A nanobody against a VOC family protein from Rhodococcus

The surface covered by the nanobody in this study spanned two helical stretches of a Rhodococcus VOC family protein, together with neighbouring loops and short pieces of strand. Like many protein surfaces, it mixed nonpolar side chains with charged ones. All structures and effects on binding described here are a model's predictions, plausible at best, and none was measured.

Target sequence: MKPSRVNAVVAVVDVDVDVAWYTTFFGRPADRHLPDLAEWRITGDVALQLVLDPYGAGSSMVALEVDGMVGVLADLEHHDIIPETIIDGTATITDPAGNRVRITALNP

Starting nanobody: QVQLVESGGGLVQAGGSLRLSCAASRRTSNIYERAWFRQAPGKEREFVAKILWIGGSTTYGDSVKGRFTISRDNAEYLVYLQMDSLKPEDTAVYYCAAGRTYRKTNPESYFNYWGQGTQVTVSS

Predicted structure:
Amino acid sequence: MKPSRVNAVVAVVDVDVDVAWYTTFFGRPADRHLPDLAEWRITGDVALQLVLDPYGAGSSMVALEVDGMVGVLADLEHHDIIPETIIDGTATITDPAGNRVRITALNP
Amino acid sequence: QVQLVESGGGLVQAGGSLRLSCAASRRTSNIYERAWFRQAPGKEREFVAKILWIGGSTTYGDSVKGRFTISRDNAEYLVYLQMDSLKPEDTAVYYCAAGRTYRKTNPESYFNYWGQGTQVTVSS
Repeated sequence: MKPSRVNAVVAVVDVDVDVAWYTTFFGRPADRHLPDLAEWRITGDVALQLVLDPYGAGSSMVALEVDGMVGVLADLEHHDIIPETIIDGTATITDPAGNRVRITALNP
Repeated sequence: QVQLVESGGGLVQAGGSLRLSCAASRRTSNIYERAWFRQAPGKEREFVAKILWIGGSTTYGDSVKGRFTISRDNAEYLVYLQMDSLKPEDTAVYYCAAGRTYRKTNPESYFNYWGQGTQVTVSS
């Protein structure tokens, strides 16, 4: 088994609703936006995908390591995205479908 | 904790208009849905309208489509309900509500926070 790419898949109930939220979250539009799928490419080999899956929505979890976490959280707050919790250096944010996005500092 | 407070209710003649306001006590960033419900005496609470805080998409109950408009003011954390062409059947206590997740249907159980309500009375 030697995959060339990996994607973090986030199940949602409405792709356009979550696209609006993740566009604000990432500060840029999706790289792909289809009726059943949206995608932000994080690196050449890693992407985050929103997939229309009403049965799986709310149970996805993605962990993101970011540089300059204090500044990242301040910028998100400016755009009305505030973590539900910050515990032991991990900020947890809930998207509109109820999925969890965890943010920690890269190289603390 | 979010507190919601409605205002703008009152008495109006049929065919008239009212604008309801809902203030939130603080930023509602983990609140993706803001909504209005109403309850007439002896009836169940009825969904009226909702707006998504990010993206601004709106949804209306069938009995109010074309007559009511939900909107928001981000700077003041306010949500409005503009009610036009009012009918006696619109008489109810109107409740502001807020939800932490988006759902395509609007049962009251999906909404996490509620105001105390404001009375709207439409006379014939």

Residues are numbered sequentially along each chain, without an antibody numbering scheme. Mutations always refer to the binder, and target residues are marked as such. Each variant was made from the running best and compared with it, beginning with the starting nanobody, which the model could not place on the target with confidence.

Binding after T101->M, in CDR3, was predicted to be stronger. The complex now had a well-defined pose, with the methionine lying against target G98. Glycine leaves the backbone exposed, and a long, flexible, nonpolar side chain could plausibly cover it better than a short threonine. This variant became the running best.

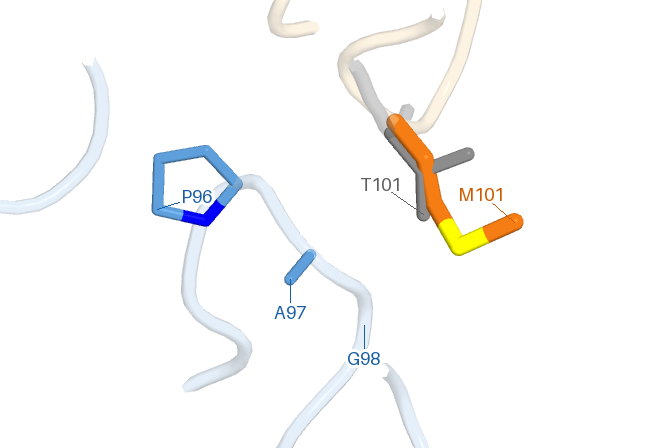
T101->M near target P96, A97 and G98, with the old side chain in gray, the new one in orange and target residues in blue. Dashes in these pictures mark polar contacts in a single prediction; the description keeps to bonds found in a majority of the models.

The Y102->W variant was expected to show weaker binding than the running best. The CDR3 tyrosine had rested against target V13, D14, V17 and P96, while its backbone formed a hydrogen bond with that of P96. With tryptophan the pose became uncertain, suggesting that the larger ring system fitted this site poorly. Tyrosine was kept.

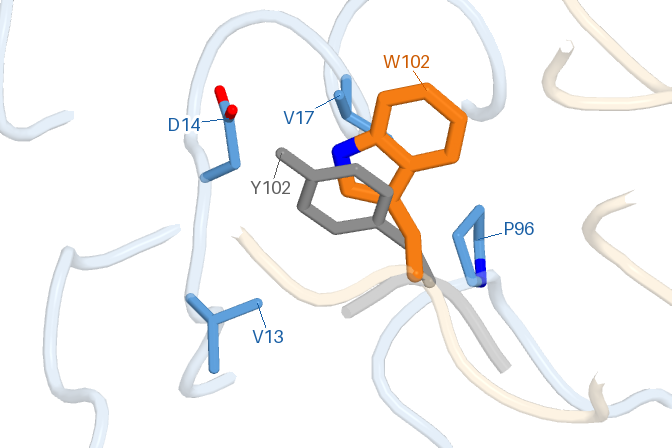
Y102->W beside target V13, D14, V17 and P96.

With S29->W/N30->R present in CDR1, the binder's modelled hold on the target loosened greatly. S29 had lain against target I82 and hydrogen bonded to its backbone, whereas N30 had only grazed target E84. The variant had no reliable pose and was dropped. Two large side chains may have crowded a close approach, although their effects could not be separated.

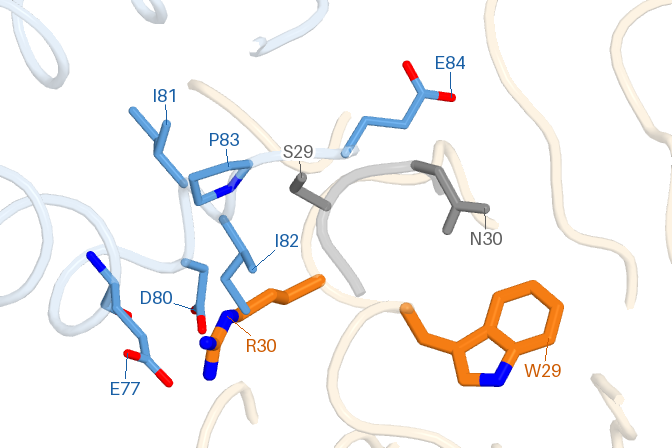
S29->W/N30->R laid onto the earlier design's pose, near target D80, I82 and E84.

The main finding for S29->A was that it greatly weakened the predicted interaction. Alanine is serine without the hydroxyl, so added bulk could not explain why the model failed to place this variant. The hydrogen bond to the backbone of target I82 probably helped to anchor CDR1 in the design as it then stood, and serine stayed.

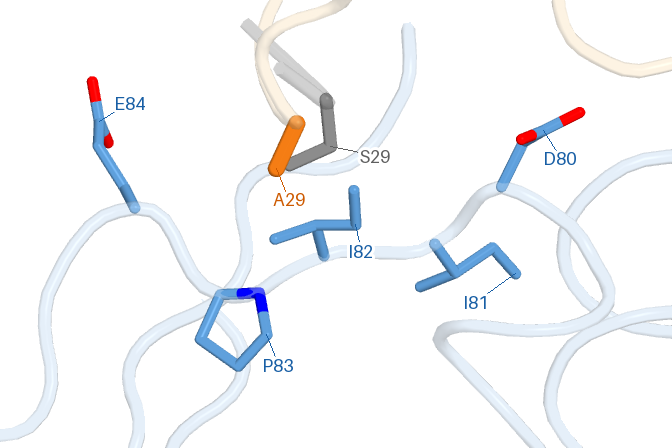
S29->A laid onto the earlier design's pose, near target D80, I82 and E84.

Binding after I54->L, in CDR2, was computed to be weaker. Isoleucine had nestled against target W21 and I81, but its isomer gave no dependable pose and was not adopted. Because the two are about equally nonpolar, side-chain shape seemed the likelier cause.

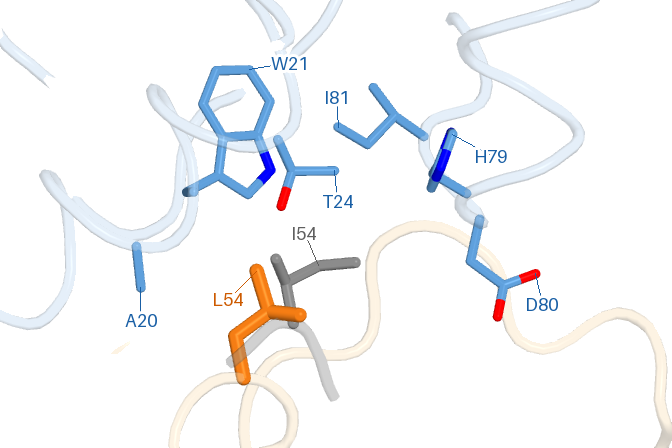
I54->L near target A20, W21, T24 and I81.

The Y32->D/Y102->W variant was predicted to bind far more weakly than the running best. Y32, in CDR1, had covered target W21 and P96, and with both tyrosines replaced the pose was unresolved. Y102->W had already been unfavorable alone, and an aspartate may have added the cost of placing a charge against nonpolar rings. Neither was kept.

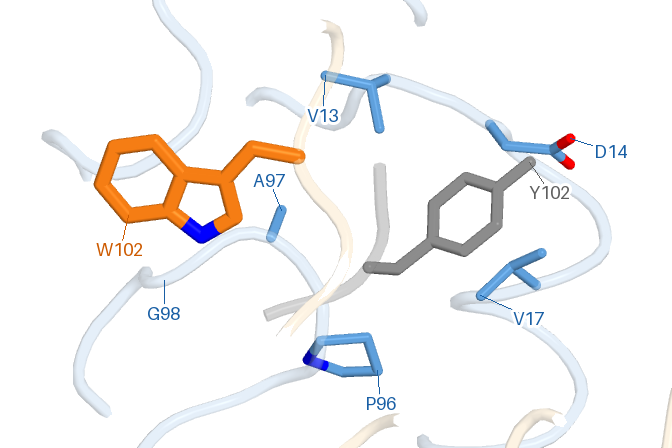
Y102->W from the Y32->D/Y102->W variant, laid onto the earlier design's pose near target V13, D14, V17 and P96.

Once S29->T/Y32->R was introduced, the binder's predicted hold loosened sharply, and no trustworthy pose remained. Threonine retained a hydroxyl but added a methyl where serine had met target I82, while arginine brought a charge to the position facing target W21 and P96. Either could have been responsible, and the pair was discarded.

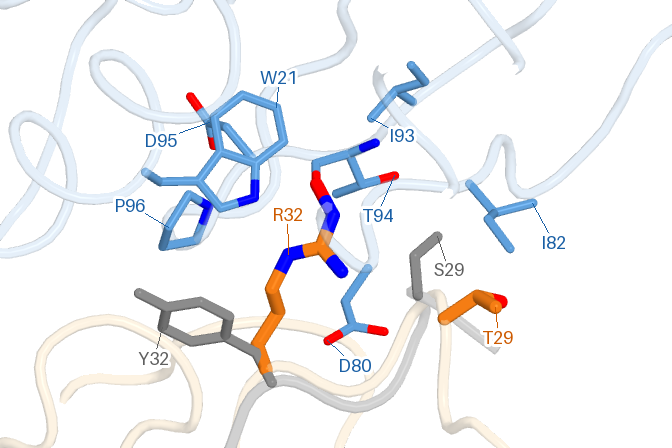
S29->T/Y32->R near target W21, I82 and P96.

The effect of I54->L/R100->Y was to weaken the modelled interaction severely. Besides repeating the leucine mutation, it removed the CDR3 arginine that had formed a salt bridge with target E84. The model could not settle on a pose. As the decline exceeded that of I54->L alone, the lost charge pair probably contributed, and the running best stood.

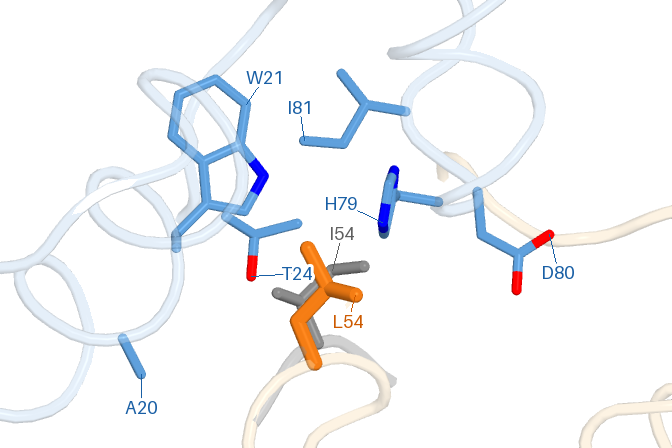
I54->L from the I54->L/R100->Y variant, near target A20, W21, T24 and I81.

Predicted binding after I54->P was about the same. Proline kept the contact with target W21 and exchanged target I81 for A20, while binder K104 lost a hydrogen bond to the backbone of target V13. The compact ring apparently offered another way to sit against the helix, but without a net gain isoleucine remained.

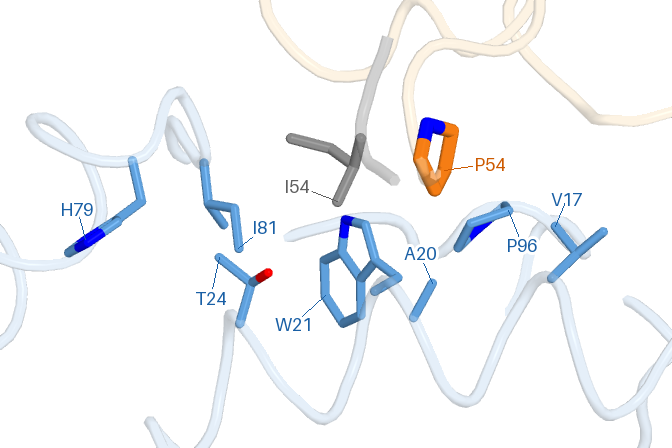
I54->P near target A20, W21 and I81.

The W53->K/Y102->L variant was expected to bind on par with the running best. In CDR2, lysine replaced the tryptophan's packing against target D80 with a salt bridge. Leucine preserved the contacts with target V13, D14 and V17 and the backbone hydrogen bond to P96, though it no longer packed against that proline. Elsewhere, binder S29 and Y32 gained hydrogen bonds to target D80 and W21, respectively, and binder I54 took over from L52 against target V17. These changes seemed to balance, and the variant was not carried forward.

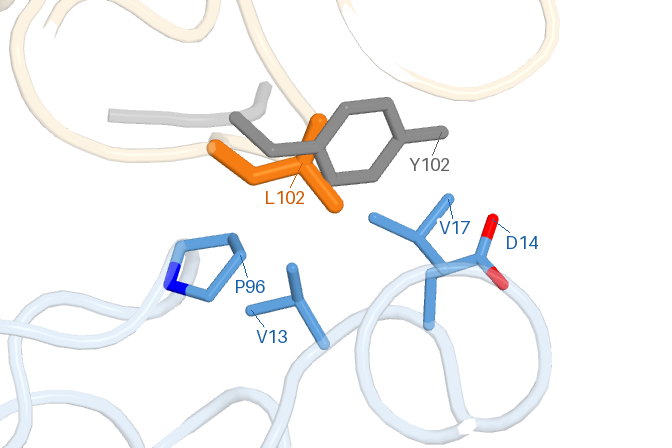
Y102->L from the W53->K/Y102->L variant, beside target V13, D14, V17 and P96.

With I54->V/M101->K in place, the binder's computed hold loosened and its placement became doubtful. Valine offered less surface to target W21 and I81 than isoleucine had, and lysine put a charge where methionine had covered target G98. Both were plausible costs, but neither was isolated, and the pair was set aside.

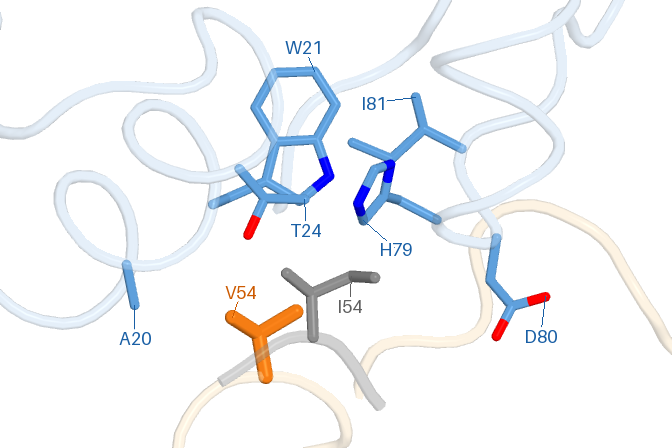
I54->V from the I54->V/M101->K variant, near target A20, W21, T24 and I81.

The notable thing about S57->R was that it strengthened the predicted interaction. The CDR2 serine had made no consistent contact, whereas arginine reached target D14 and formed a salt bridge. A long cationic side chain thus appeared to add a charge pair without giving up an existing contact. This variant became the running best.

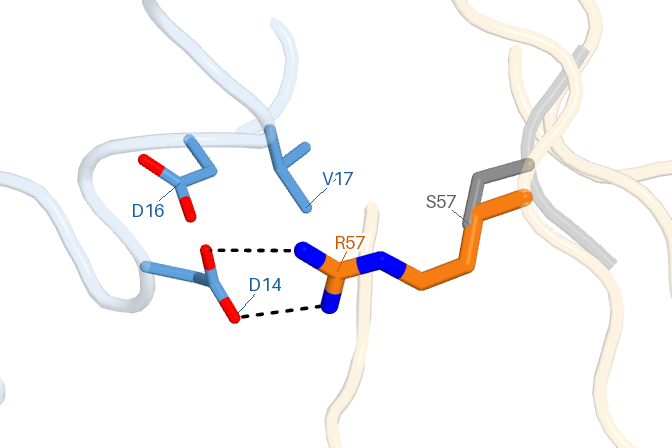
S57->R near target D14, D16 and V17.

Binding after W53->K on its own was predicted to be weaker. In the new running best, tryptophan both packed against and hydrogen bonded to target D80. Lysine again formed a salt bridge there, but the pose shifted. Binder S29 and Y32 gained hydrogen bonds to target D80 and W21, and I54 moved from target I81 to P96, while binder Y32 and L52 both lost target V17. The new polar contacts apparently did not repay the disturbed packing, so tryptophan was retained.

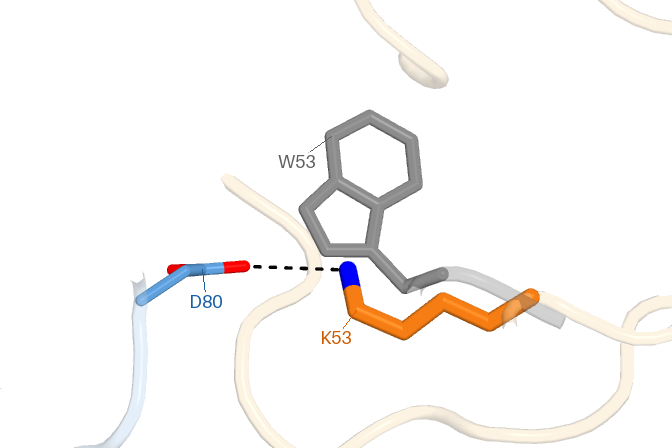
W53->K beside target D80.

The R100->H variant was modelled as binding far more weakly than the running best, and it could not be positioned reliably. Histidine is shorter than arginine and mostly neutral at physiological pH, making it a poor partner for target E84. Together with the earlier tyrosine variant, this pointed to the salt bridge as an anchor. Arginine stayed.

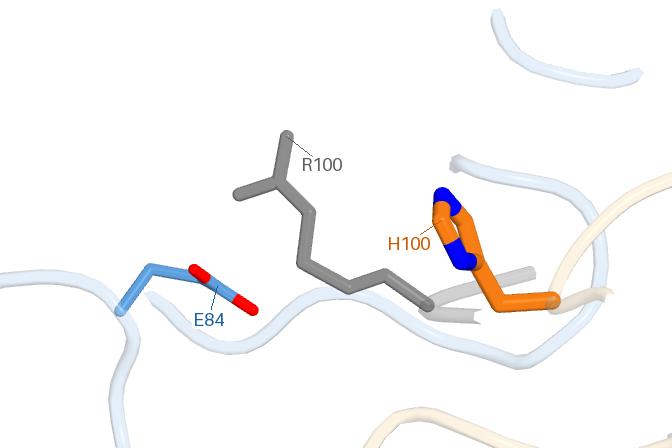
R100->H beside target E84.

With R27->G/Y32->Q present, the binder's expected hold loosened greatly. R27, in CDR1, had formed a salt bridge and a hydrogen bond to the backbone at target D80, and had lain against D80 and I82. Y32 had been covering target V17, W21 and P96. Removing one side chain and making the other more polar left no clear pose. The share of each mutation was unknown, and neither was kept.

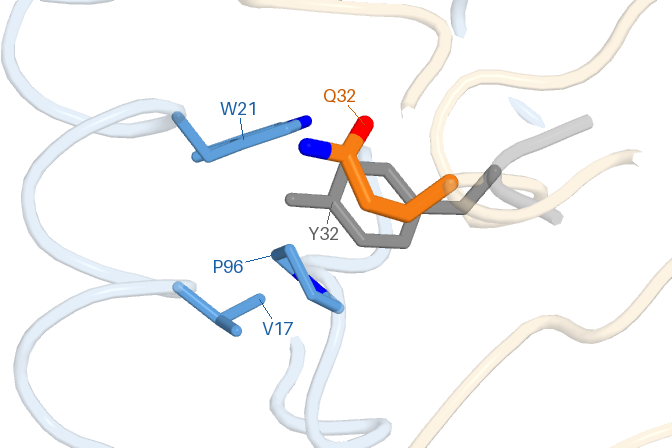
Y32->Q from the R27->G/Y32->Q variant, near target V17, W21 and P96.

The result of Y102->K was a much weaker predicted interaction, again without a secure pose. Although target D14 offered a possible charge partner, the tyrosine's other neighbours, target V13, V17 and P96, were nonpolar. Taken with the tryptophan and leucine variants, this suggested a site suited to an uncharged side chain of moderate size. The running best was unchanged.

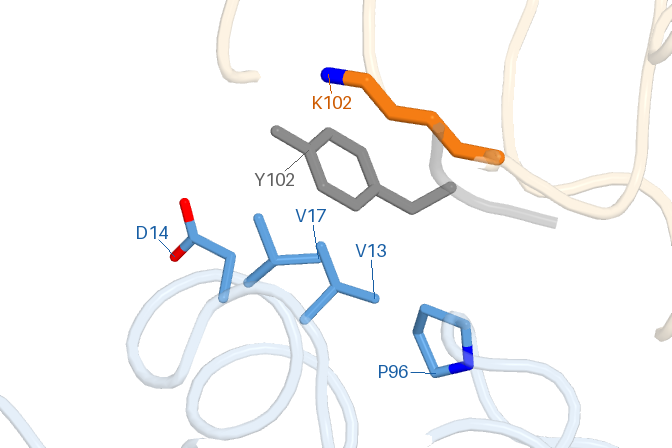
Y102->K laid onto the earlier design's pose, near target V13, D14, V17 and P96.

Binding after R27->Q/L52->H was computed to be far weaker. Glutamine can donate hydrogen bonds but cannot replace the salt bridge to target D80, and histidine put a polar ring where the CDR2 leucine had touched target V17. Either loss might have explained the uncertain pose, and the variant was dropped.

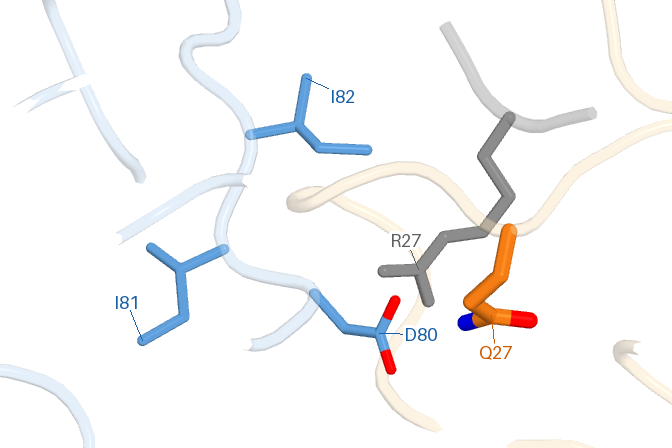
R27->Q from the R27->Q/L52->H variant, near target D80, I81 and I82.

The Y32->M/I54->Y variant was predicted to show stronger binding than the running best. Methionine kept target W21 and P96, gave up V17 and added D95. Tyrosine retained the isoleucine's contacts with target W21 and I81, extended to A20 and T24, and hydrogen bonded to the backbone of target H79 and D80. Binder framework residue Y77 also began to pack against and hydrogen bond to target D80, while binder W53 stopped packing there. A ring tipped with a hydroxyl seemed well suited to bridging the nonpolar helix face and the nearby backbone, although the gain could be credited only to the pair. Both mutations were carried forward.

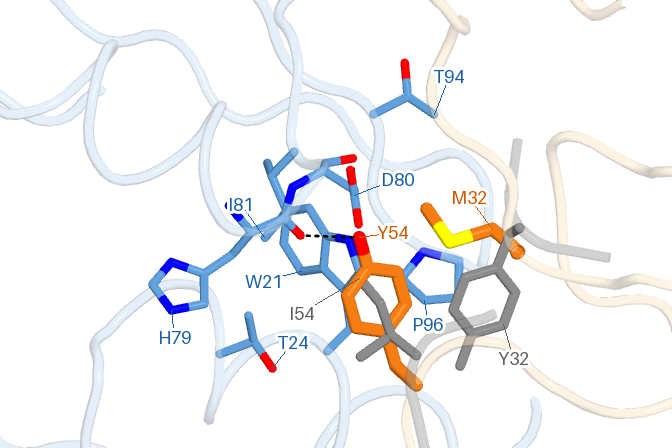
Y32->M/I54->Y near target W21, T24, H79, D80, I81 and P96.

With S29->G/W53->S in place, the binder's modelled hold tightened. By this stage S29 had no persistent contact and W53 only brushed target D80. The new glycine lightly touched target D80 and I82, the new serine made no lasting contact, and binder N30 gained a hydrogen bond between its backbone and that of target D80. Glycine may have let CDR1 settle closer once the serine's earlier hydrogen bond had lapsed, or removing the tryptophan may have made room. The pair entered the running best.

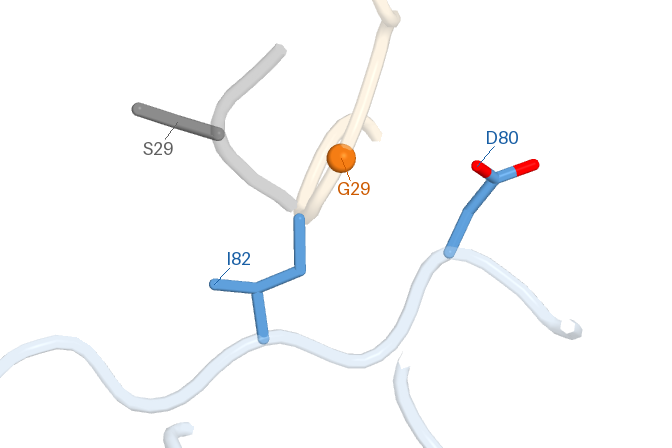
S29->G from the S29->G/W53->S variant, near target D80 and I82.

That variant was the best design overall. It carried S29->G/Y32->M/W53->S/I54->Y/S57->R/T101->M, had a confidently modelled interface and was predicted to bind far more strongly than the starting nanobody.

Final nanobody: QVQLVESGGGLVQAGGSLRLSCAASRRTGNIMERAWFRQAPGKEREFVAKILSYGGRTTYGDSVKGRFTISRDNAEYLVYLQMDSLKPEDTAVYYCAAGRMYRKTNPESYFNYWGQGTQVTVSS

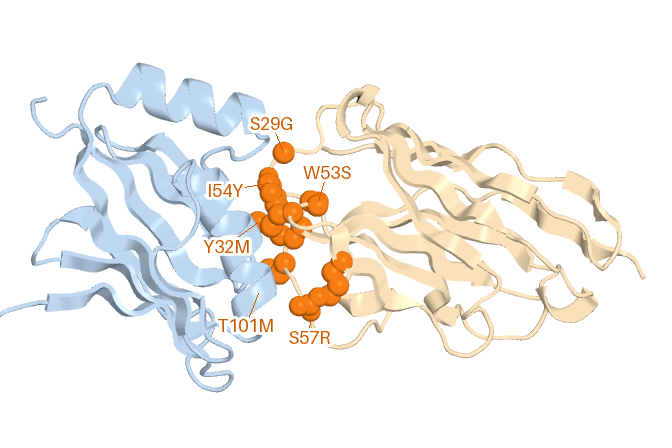
The final complex, with the target in pale blue, the binder in pale orange and side chains that differ from the start as orange spheres.

On this target, the predictions favored a binder that covered the nonpolar patch around target V17, W21 and P96 with uncharged side chains. Binder Y102 lay against target V13, D14, V17 and P96 and paired its backbone with that of P96. Binder M32 covered target W21, D95 and P96, L52 met target V17, and M101 lay over target G98. Binder Y54 spanned target A20, W21, T24 and I81 while hydrogen bonding to the backbone beyond.

For the surrounding acids, the predictions favored arginines, with binder R27 paired to target D80, R57 to target D14 and R100 to target E84. R27 also bonded to the backbone of target E77 and H78. Further polar contacts came from binder Y77 to target D80 and from binder N30 to target D80, I82 and E84. Small residues suited binder positions 29 and 53 in the final setting, although serine at 29 had seemed important while its hydrogen bond lasted.

The predictions disfavored replacing binder R100, putting tryptophan or lysine at 102, and using leucine at 54. Replacing R27, or placing aspartate, arginine or glutamine at 32, also looked unfavorable, though only in paired mutations. Lysine at 53 showed that a new salt bridge was not enough to improve predicted binding when the surrounding packing shifted.